# Editing a nanobody against a Mycobacteriales N-acetyltransferase domain-containing protein

Target, an N-acetyltransferase domain-containing protein from Mycobacteriales: MITILDGTDFRHRDFRELLRLAGDFDDDALDRVIATELPGMSVLGHRTDGTLTGAAAFEPDSGSLEYIAVASAAQGRGTGTALVRAVREQLPGRDVSARTDDDAVDFYRRLGFTVTAAPEDPRWPGRRRYHCVLPGTARL

Starting nanobody, numbered sequentially along the chain: DVQLQESGGGLVQAGGSLRLSCAASGSITSFHSVGWWRQAPGKEREFVARIRIFGNEALADSVKGRFTISIDSAENTLALQMNRLKPEDTAVYYCFAIGKSDYWGQGTQVTVSS

Folding the sequences together gives this model.
């Protein structure tokens, strides 16, 4: 079940741990992301039996998927795909874009995103980056 | 160390316009994101607008349609064009950047009189 999360949800440990996974954040970076980045984004949560098992944060105005994570116990069960579909449904007819690294780029390829090289992200120097785009006309 | 310096604040009548600028000691396009926050007296600091390194913009709902954020790469500045200003836009406006850490400017006062 996928629902919209708000500031109440952002204070819970389970959401904070998912966001930590999404960007490999330490505690200080996590607090900064919640306080300074999540404003202006929409955040979706995936729950299984009441447990938060995944989350995705995206900017509705641009179609940019900024953070996505799936709890380790829920990986391999389609949770990430379900979150991307739900983001897509919030952006009808529009491209969905994401930036990612070597660890996650194949997830986007399997979903049909067009993948190209991207510049380094200053938050993660030395990591190879990719720009992934799902055209607004593409089916998931 | 990164230094951010705001300019362009001042007093303006309601309905008027102001353009804020933020100069950075390093390349403004080298940050993950740059933007503007504001703090009115007695209130918590609130998000106004940001641009990400990939060109994605976000604006607070309260300023959408009135404010425009942009980067001038040639001048190495971040700008906030504020149109149709309201008294509730009165605040200190801070330039903000995210790279390896968070960086804040000292702020510039914007006062909108009725």

All structures and binding effects here were computed, and none was measured.

## Ile53Phe + Gly99Asp

The binder's Ile53 rested on target Pro122, while Gly99 grazed Pro122 and Arg123. Predicted binding was about as strong as in the parent, which was retained. Phe53 still lay on Pro122, and Asp99 brushed target Phe25 and Ala29. The pose shifted, bringing binder His32 against target Phe25 and Tyr67 but costing contacts elsewhere, so gains and losses may have cancelled.

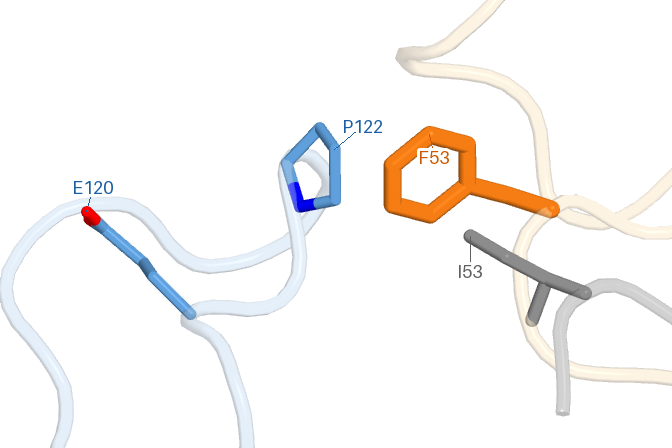
Ile53Phe near target Glu120 and Pro122, with the old side chain gray, the new one orange and target residues blue. Throughout, dashed lines are the polar contacts of just the one model drawn; the text counts only contacts that most of the models share.

## His32Lys + Phe96Gln

The binder's His32 packed against and hydrogen-bonded to target Arg123, and Phe96 skimmed target Thr36. The variant was expected to bind less avidly and was dropped. No reliable pose emerged, though a lysine beside Arg123 could have been repelled.

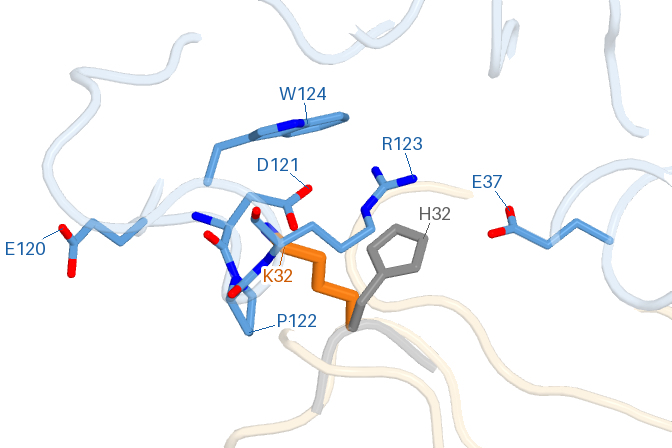
His32Lys overlaid on the parent's pose, near target Glu37, Pro122 and Arg123.

## Ser30Trp + Phe31Met + Phe96Leu

The binder's Ser30 and Phe31 just reached target Pro122, as Phe96 did Thr36. The prediction put this variant behind the parent, and it was discarded. Its placement was uncertain, and such marginal contacts did not explain the loss.

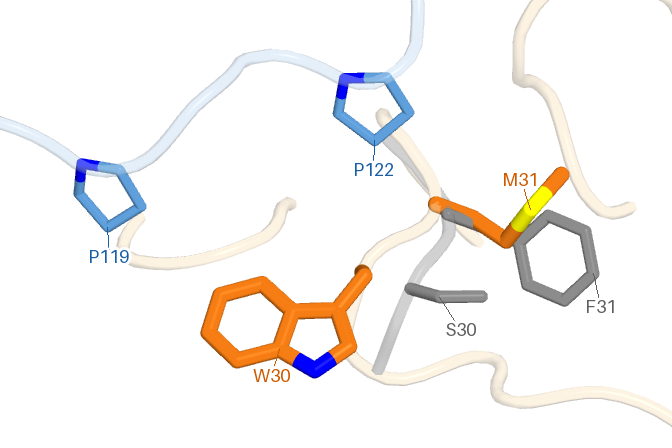
Ser30Trp and Phe31Met overlaid on the parent's pose, near target Pro119 and Pro122.

## Asn56Gly + Lys100Tyr

The binder's Asn56 touched target Ser62 and hydrogen-bonded to Ser64 and Glu66, while Lys100 lay against target Pro125. Predicted affinity rose sharply, and this variant became the parent.

The Gly56 backbone hydrogen-bonded to target Glu59. Tyr100 kept the Pro125 contact and formed a main-chain hydrogen bond with Pro122, and binder Phe54 and Ile98 gained packing on target Pro119 and Arg123, respectively. Glycine may have let CDR2 settle closer, although neither edit was tried alone.

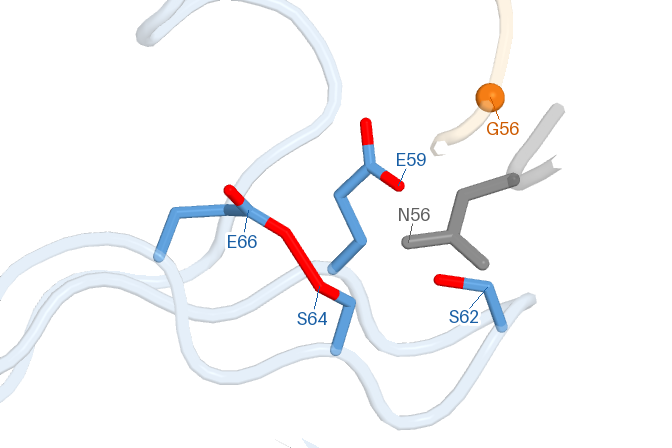
Asn56Gly among target Glu59, Ser62, Ser64 and Glu66.

## Gly99Asp + Tyr100Lys

The binder's Gly99 lightly touched target Pro122 and Arg123, and Tyr100 engaged Pro122 and Pro125. The computed effect on binding was favorable, and both edits were carried forward.

In a shifted pose, the restored Lys100 formed a salt bridge with target Asp24 and hydrogen bonds to the backbones of Asp26 and Arg123. Binder His32 again found target Phe25 and Tyr67. Asp99 itself made little contact, so it may have acted by shaping CDR3, helping the lysine reach an acidic loop.

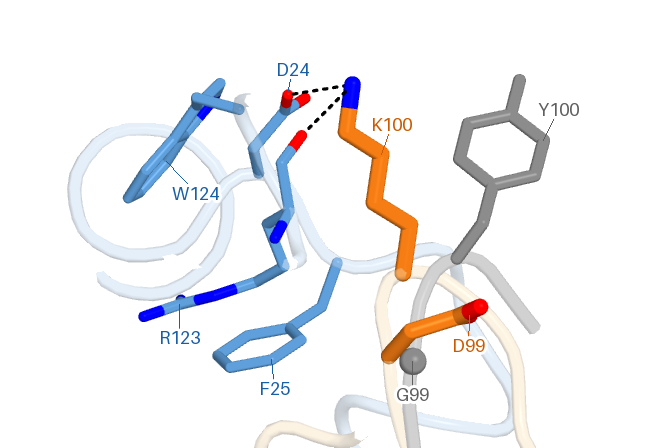
Tyr100Lys and Gly99Asp near target Asp24, Phe25 and Arg123, with the old binder overlaid on the new pose.

## Arg50Thr + Arg52Tyr + Asp102Leu

The binder's Arg50 hydrogen-bonded to the backbone of target Thr36 and packed on Glu37, while Arg52 formed salt bridges with Glu37, Glu59 and Glu66. Binder Asp102 paired with target Arg32 but sat close to Asp28. Modelled binding dropped steeply, so the parent stayed. No pose could be trusted, plausibly because the glutamate cluster had lost its positive partners.

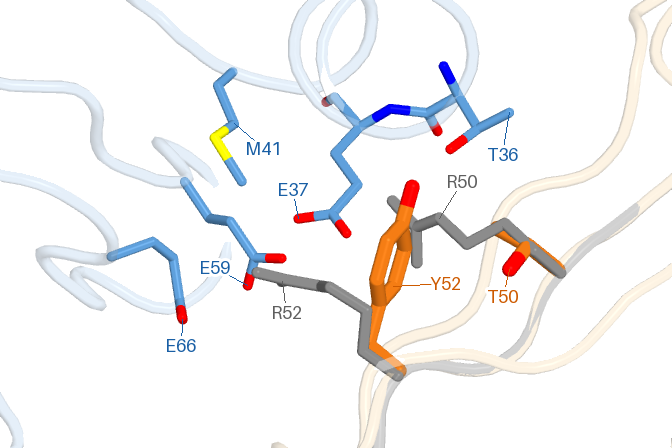
Arg52Tyr and Arg50Thr overlaid on the parent's pose, near target Glu37, Glu59 and Glu66.

## Ser33Lys + Ser101Arg

The binder's Ser33 grazed target Glu37, and Ser101 hydrogen-bonded to target Asp26. The predicted association was much weaker than the parent's, and the edits were abandoned. The model found no convincing arrangement. Despite the nearby acids, one or both long basic side chains may have lacked room.

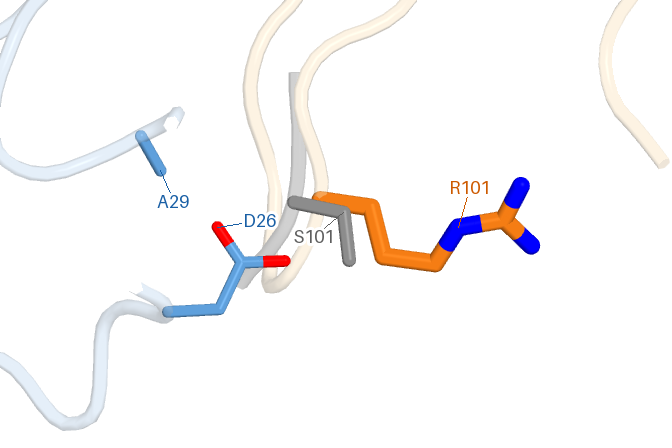
Ser101Arg overlaid on the parent's pose, near target Asp26 and Ala29.

## Arg50Thr + Arg52Tyr

The binder's two arginines, which engaged target Thr36 and the glutamate cluster, were replaced again, this time with Asp102 intact. The variant was expected to bind far less avidly and was set aside. Again there was no dependable pose, so this pair sufficed for the loss, probably because neutral side chains could not replace Arg52's salt bridges.

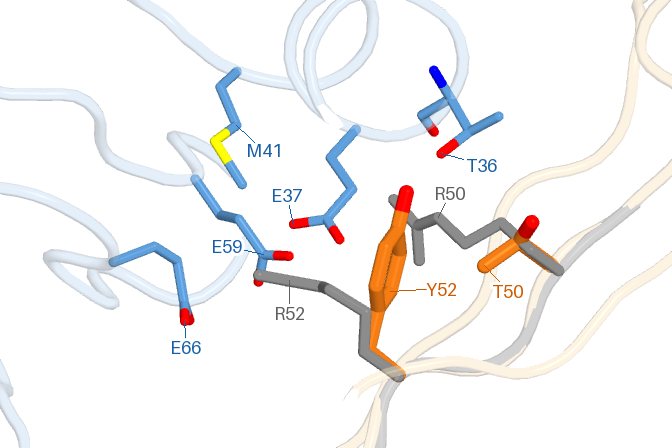
Arg52Tyr and Arg50Thr overlaid on the parent's pose, near target Thr36, Glu37, Glu59 and Glu66.

## Phe31Met + Asp99Ser + Asp102Ala

The binder's Phe31 skimmed target Pro122, Asp99 skimmed Phe25 and Arg123, and Asp102 lay against Asp28 and salt-bridged to Arg32. This variant was predicted to trail the parent badly and went no further. Its pose was unresolved, and altered loop shape or lost packing at position 102 could each have contributed.

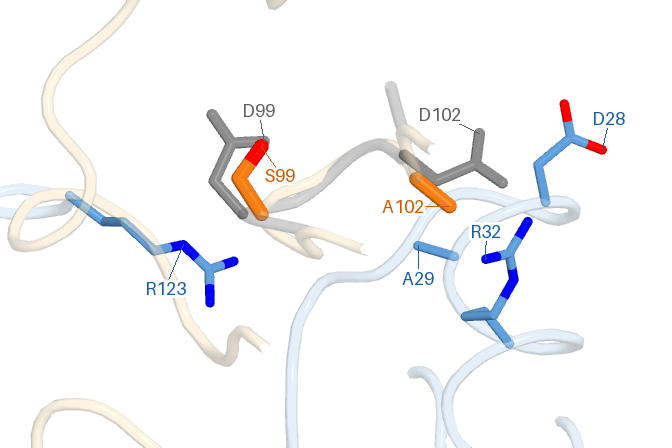
Asp102Ala and Asp99Ser near target Asp28, Ala29, Arg32 and Arg123.

## Phe31Met + Gly56Asn + Asp99Ser

The binder's Phe31, Gly56 and Asp99 made only glancing contacts, with target Pro122, Glu59, and Phe25 and Arg123, respectively. Predicted affinity fell heavily, leaving the parent in place.

Asn56 hydrogen-bonded to target Glu59 and touched Ser62, while Met31 and Ser99 remained peripheral. But the pose moved, and binder His32 lost target Phe25, Glu37 and Tyr67. Residues with little contact of their own apparently helped position those with more.

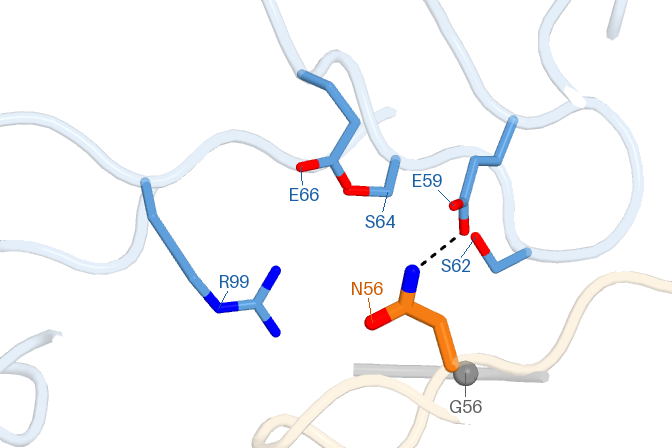
Gly56Asn near target Glu59, Ser62 and Glu66, with the old binder overlaid on the new pose.

## His32Trp + Lys100Asp

The binder's His32 packed on target Phe25 and Arg123 and hydrogen-bonded to Glu37 and Tyr67, while Lys100 engaged Asp24, Asp26 and Arg123. The computed effect was strongly unfavorable, and neither edit was kept. No credible complex emerged. Tryptophan may have been too bulky, and aspartate would have faced the target's own acids.

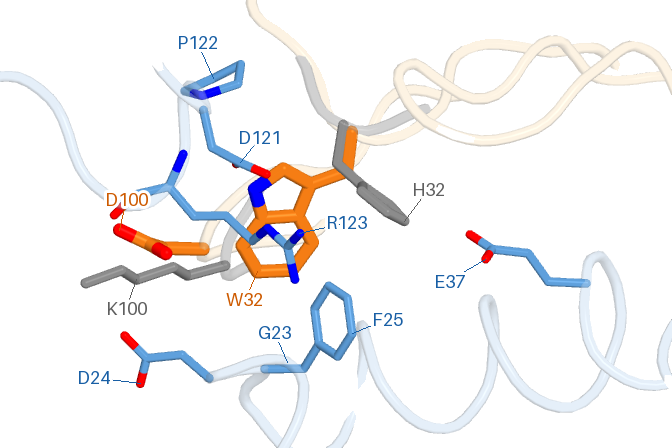
His32Trp and Lys100Asp overlaid on the parent's pose, near target Asp24, Phe25, Glu37 and Arg123.

## Phe54Asp + Lys100His

The binder's Phe54 packed against target Arg99, Pro119, Asp121 and Pro122, and Lys100 salt-bridged to Asp24. Modelled binding went down markedly, and the parent stood. The pose was indeterminate, but aspartate presumably forfeited the ring's packing, and a short, mostly neutral histidine would substitute poorly for lysine.

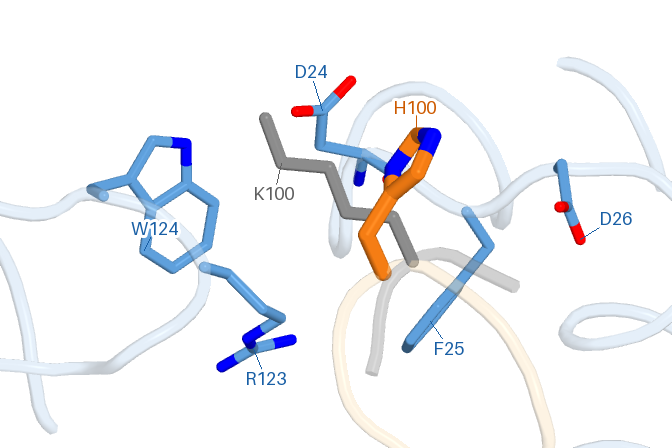
Lys100His near target Asp24, Phe25, Asp26 and Arg123.

## Ile53Leu + Ile98Leu + Asp102Val

The binder's Ile53 had no persistent contact, Ile98 packed on target Phe25 and Arg32, and Asp102 sat between the attraction of Arg32 and the repulsion of Asp28. Predicted binding was stronger, and this variant became the parent.

Leu53 reached target Pro122, which binder Phe54 relinquished, and Leu98 added target Ala29 and Val33 to its contacts. Val102 packed on Asp28 and Arg32, giving up the salt bridge along with the repulsion. Better nonpolar coverage of this helix was a likely benefit, though no edit could be credited individually.

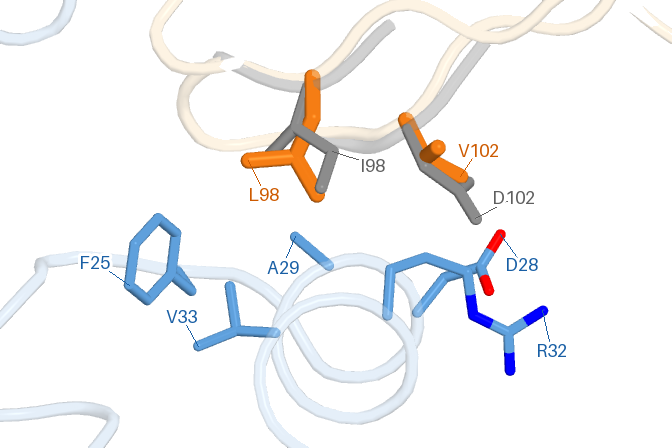
Ile98Leu and Asp102Val against target Phe25, Asp28, Ala29, Arg32 and Val33.

## Phe31Tyr + Ser33Gly + Ser101Asp

The binder's Phe31 and Ser33 brushed target Pro122 and Glu37, respectively, and Ser101 hydrogen-bonded to Asp26. The variant was expected to bind much less avidly and was not adopted.

Tyr31 and Gly33 made no lasting contact, and Asp101 merely grazed target Arg32. The pose shifted, pulling binder His32 from target Phe25, Glu37 and Tyr67. Repulsion between Asp101 and target Asp26 may have contributed.

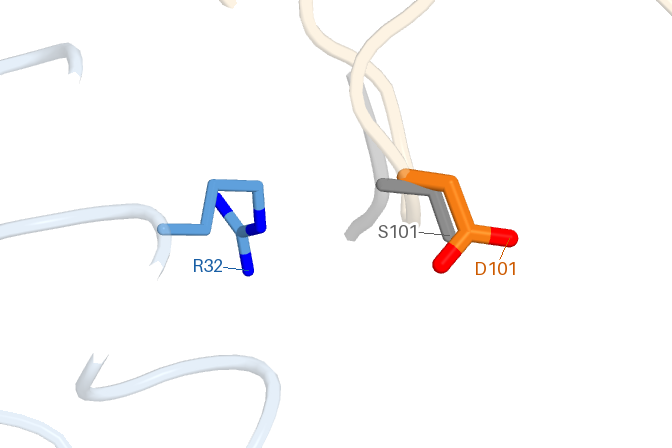
Ser101Asp near target Arg32, with the old binder overlaid on the new pose.

## Ser30Glu + Phe54Glu + Lys100Glu

The binder's Ser30 grazed target Pro122, Phe54 lay on Arg99, Pro119 and Asp121, and Lys100 paired with Asp24. The prediction placed this variant far behind the parent, which was retained. It had no well-defined pose, probably because the added glutamates met an already acidic surface.

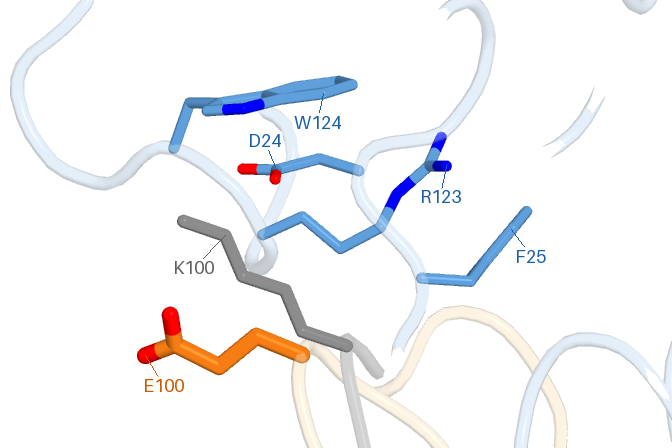
Lys100Glu overlaid on the parent's pose, near target Asp24, Phe25 and Arg123.

## The final design and the target's preferences

The best design carried Ile53Leu + Asn56Gly + Ile98Leu + Gly99Asp + Asp102Val. It had a confidently modelled interface and was predicted to bind far better than the starting nanobody.

Final sequence: DVQLQESGGGLVQAGGSLRLSCAASGSITSFHSVGWWRQAPGKEREFVARIRLFGGEALADSVKGRFTISIDSAENTLALQMNRLKPEDTAVYYCFALDKSVYWGQGTQVTVSS

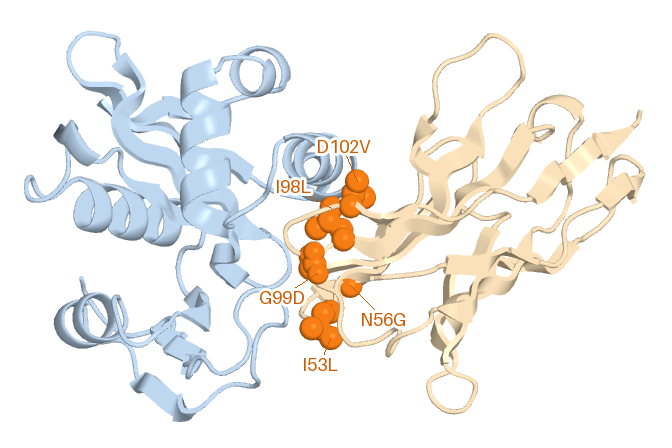
The final complex, with the target pale blue, the binder pale orange and side chains that differ from the start as orange spheres.

The predictions favored precisely placed positive charge: binder Arg52, supported by Arg50, at the target's Glu37, Glu59 and Glu66, and binder Lys100 at target Asp24. They also favored nonpolar packing, with binder Leu98, Val102 and framework Trp37 on the target helix around Arg32, and binder Leu53 and Phe54 on the Pro119–Pro122 loop.

Compact polar residues suited the spaces between, with binder His32 bonding to target Glu37 and Tyr67 and binder Ser101 to target Asp26. Binder Gly56 and Asp99 seemed to support the pose indirectly.

Judging from combined edits, the predictions disfavored removing the binder's arginine pair, placing acids at positions 54, 100 or 101, replacing His32, or putting long basic side chains at 33 and 101.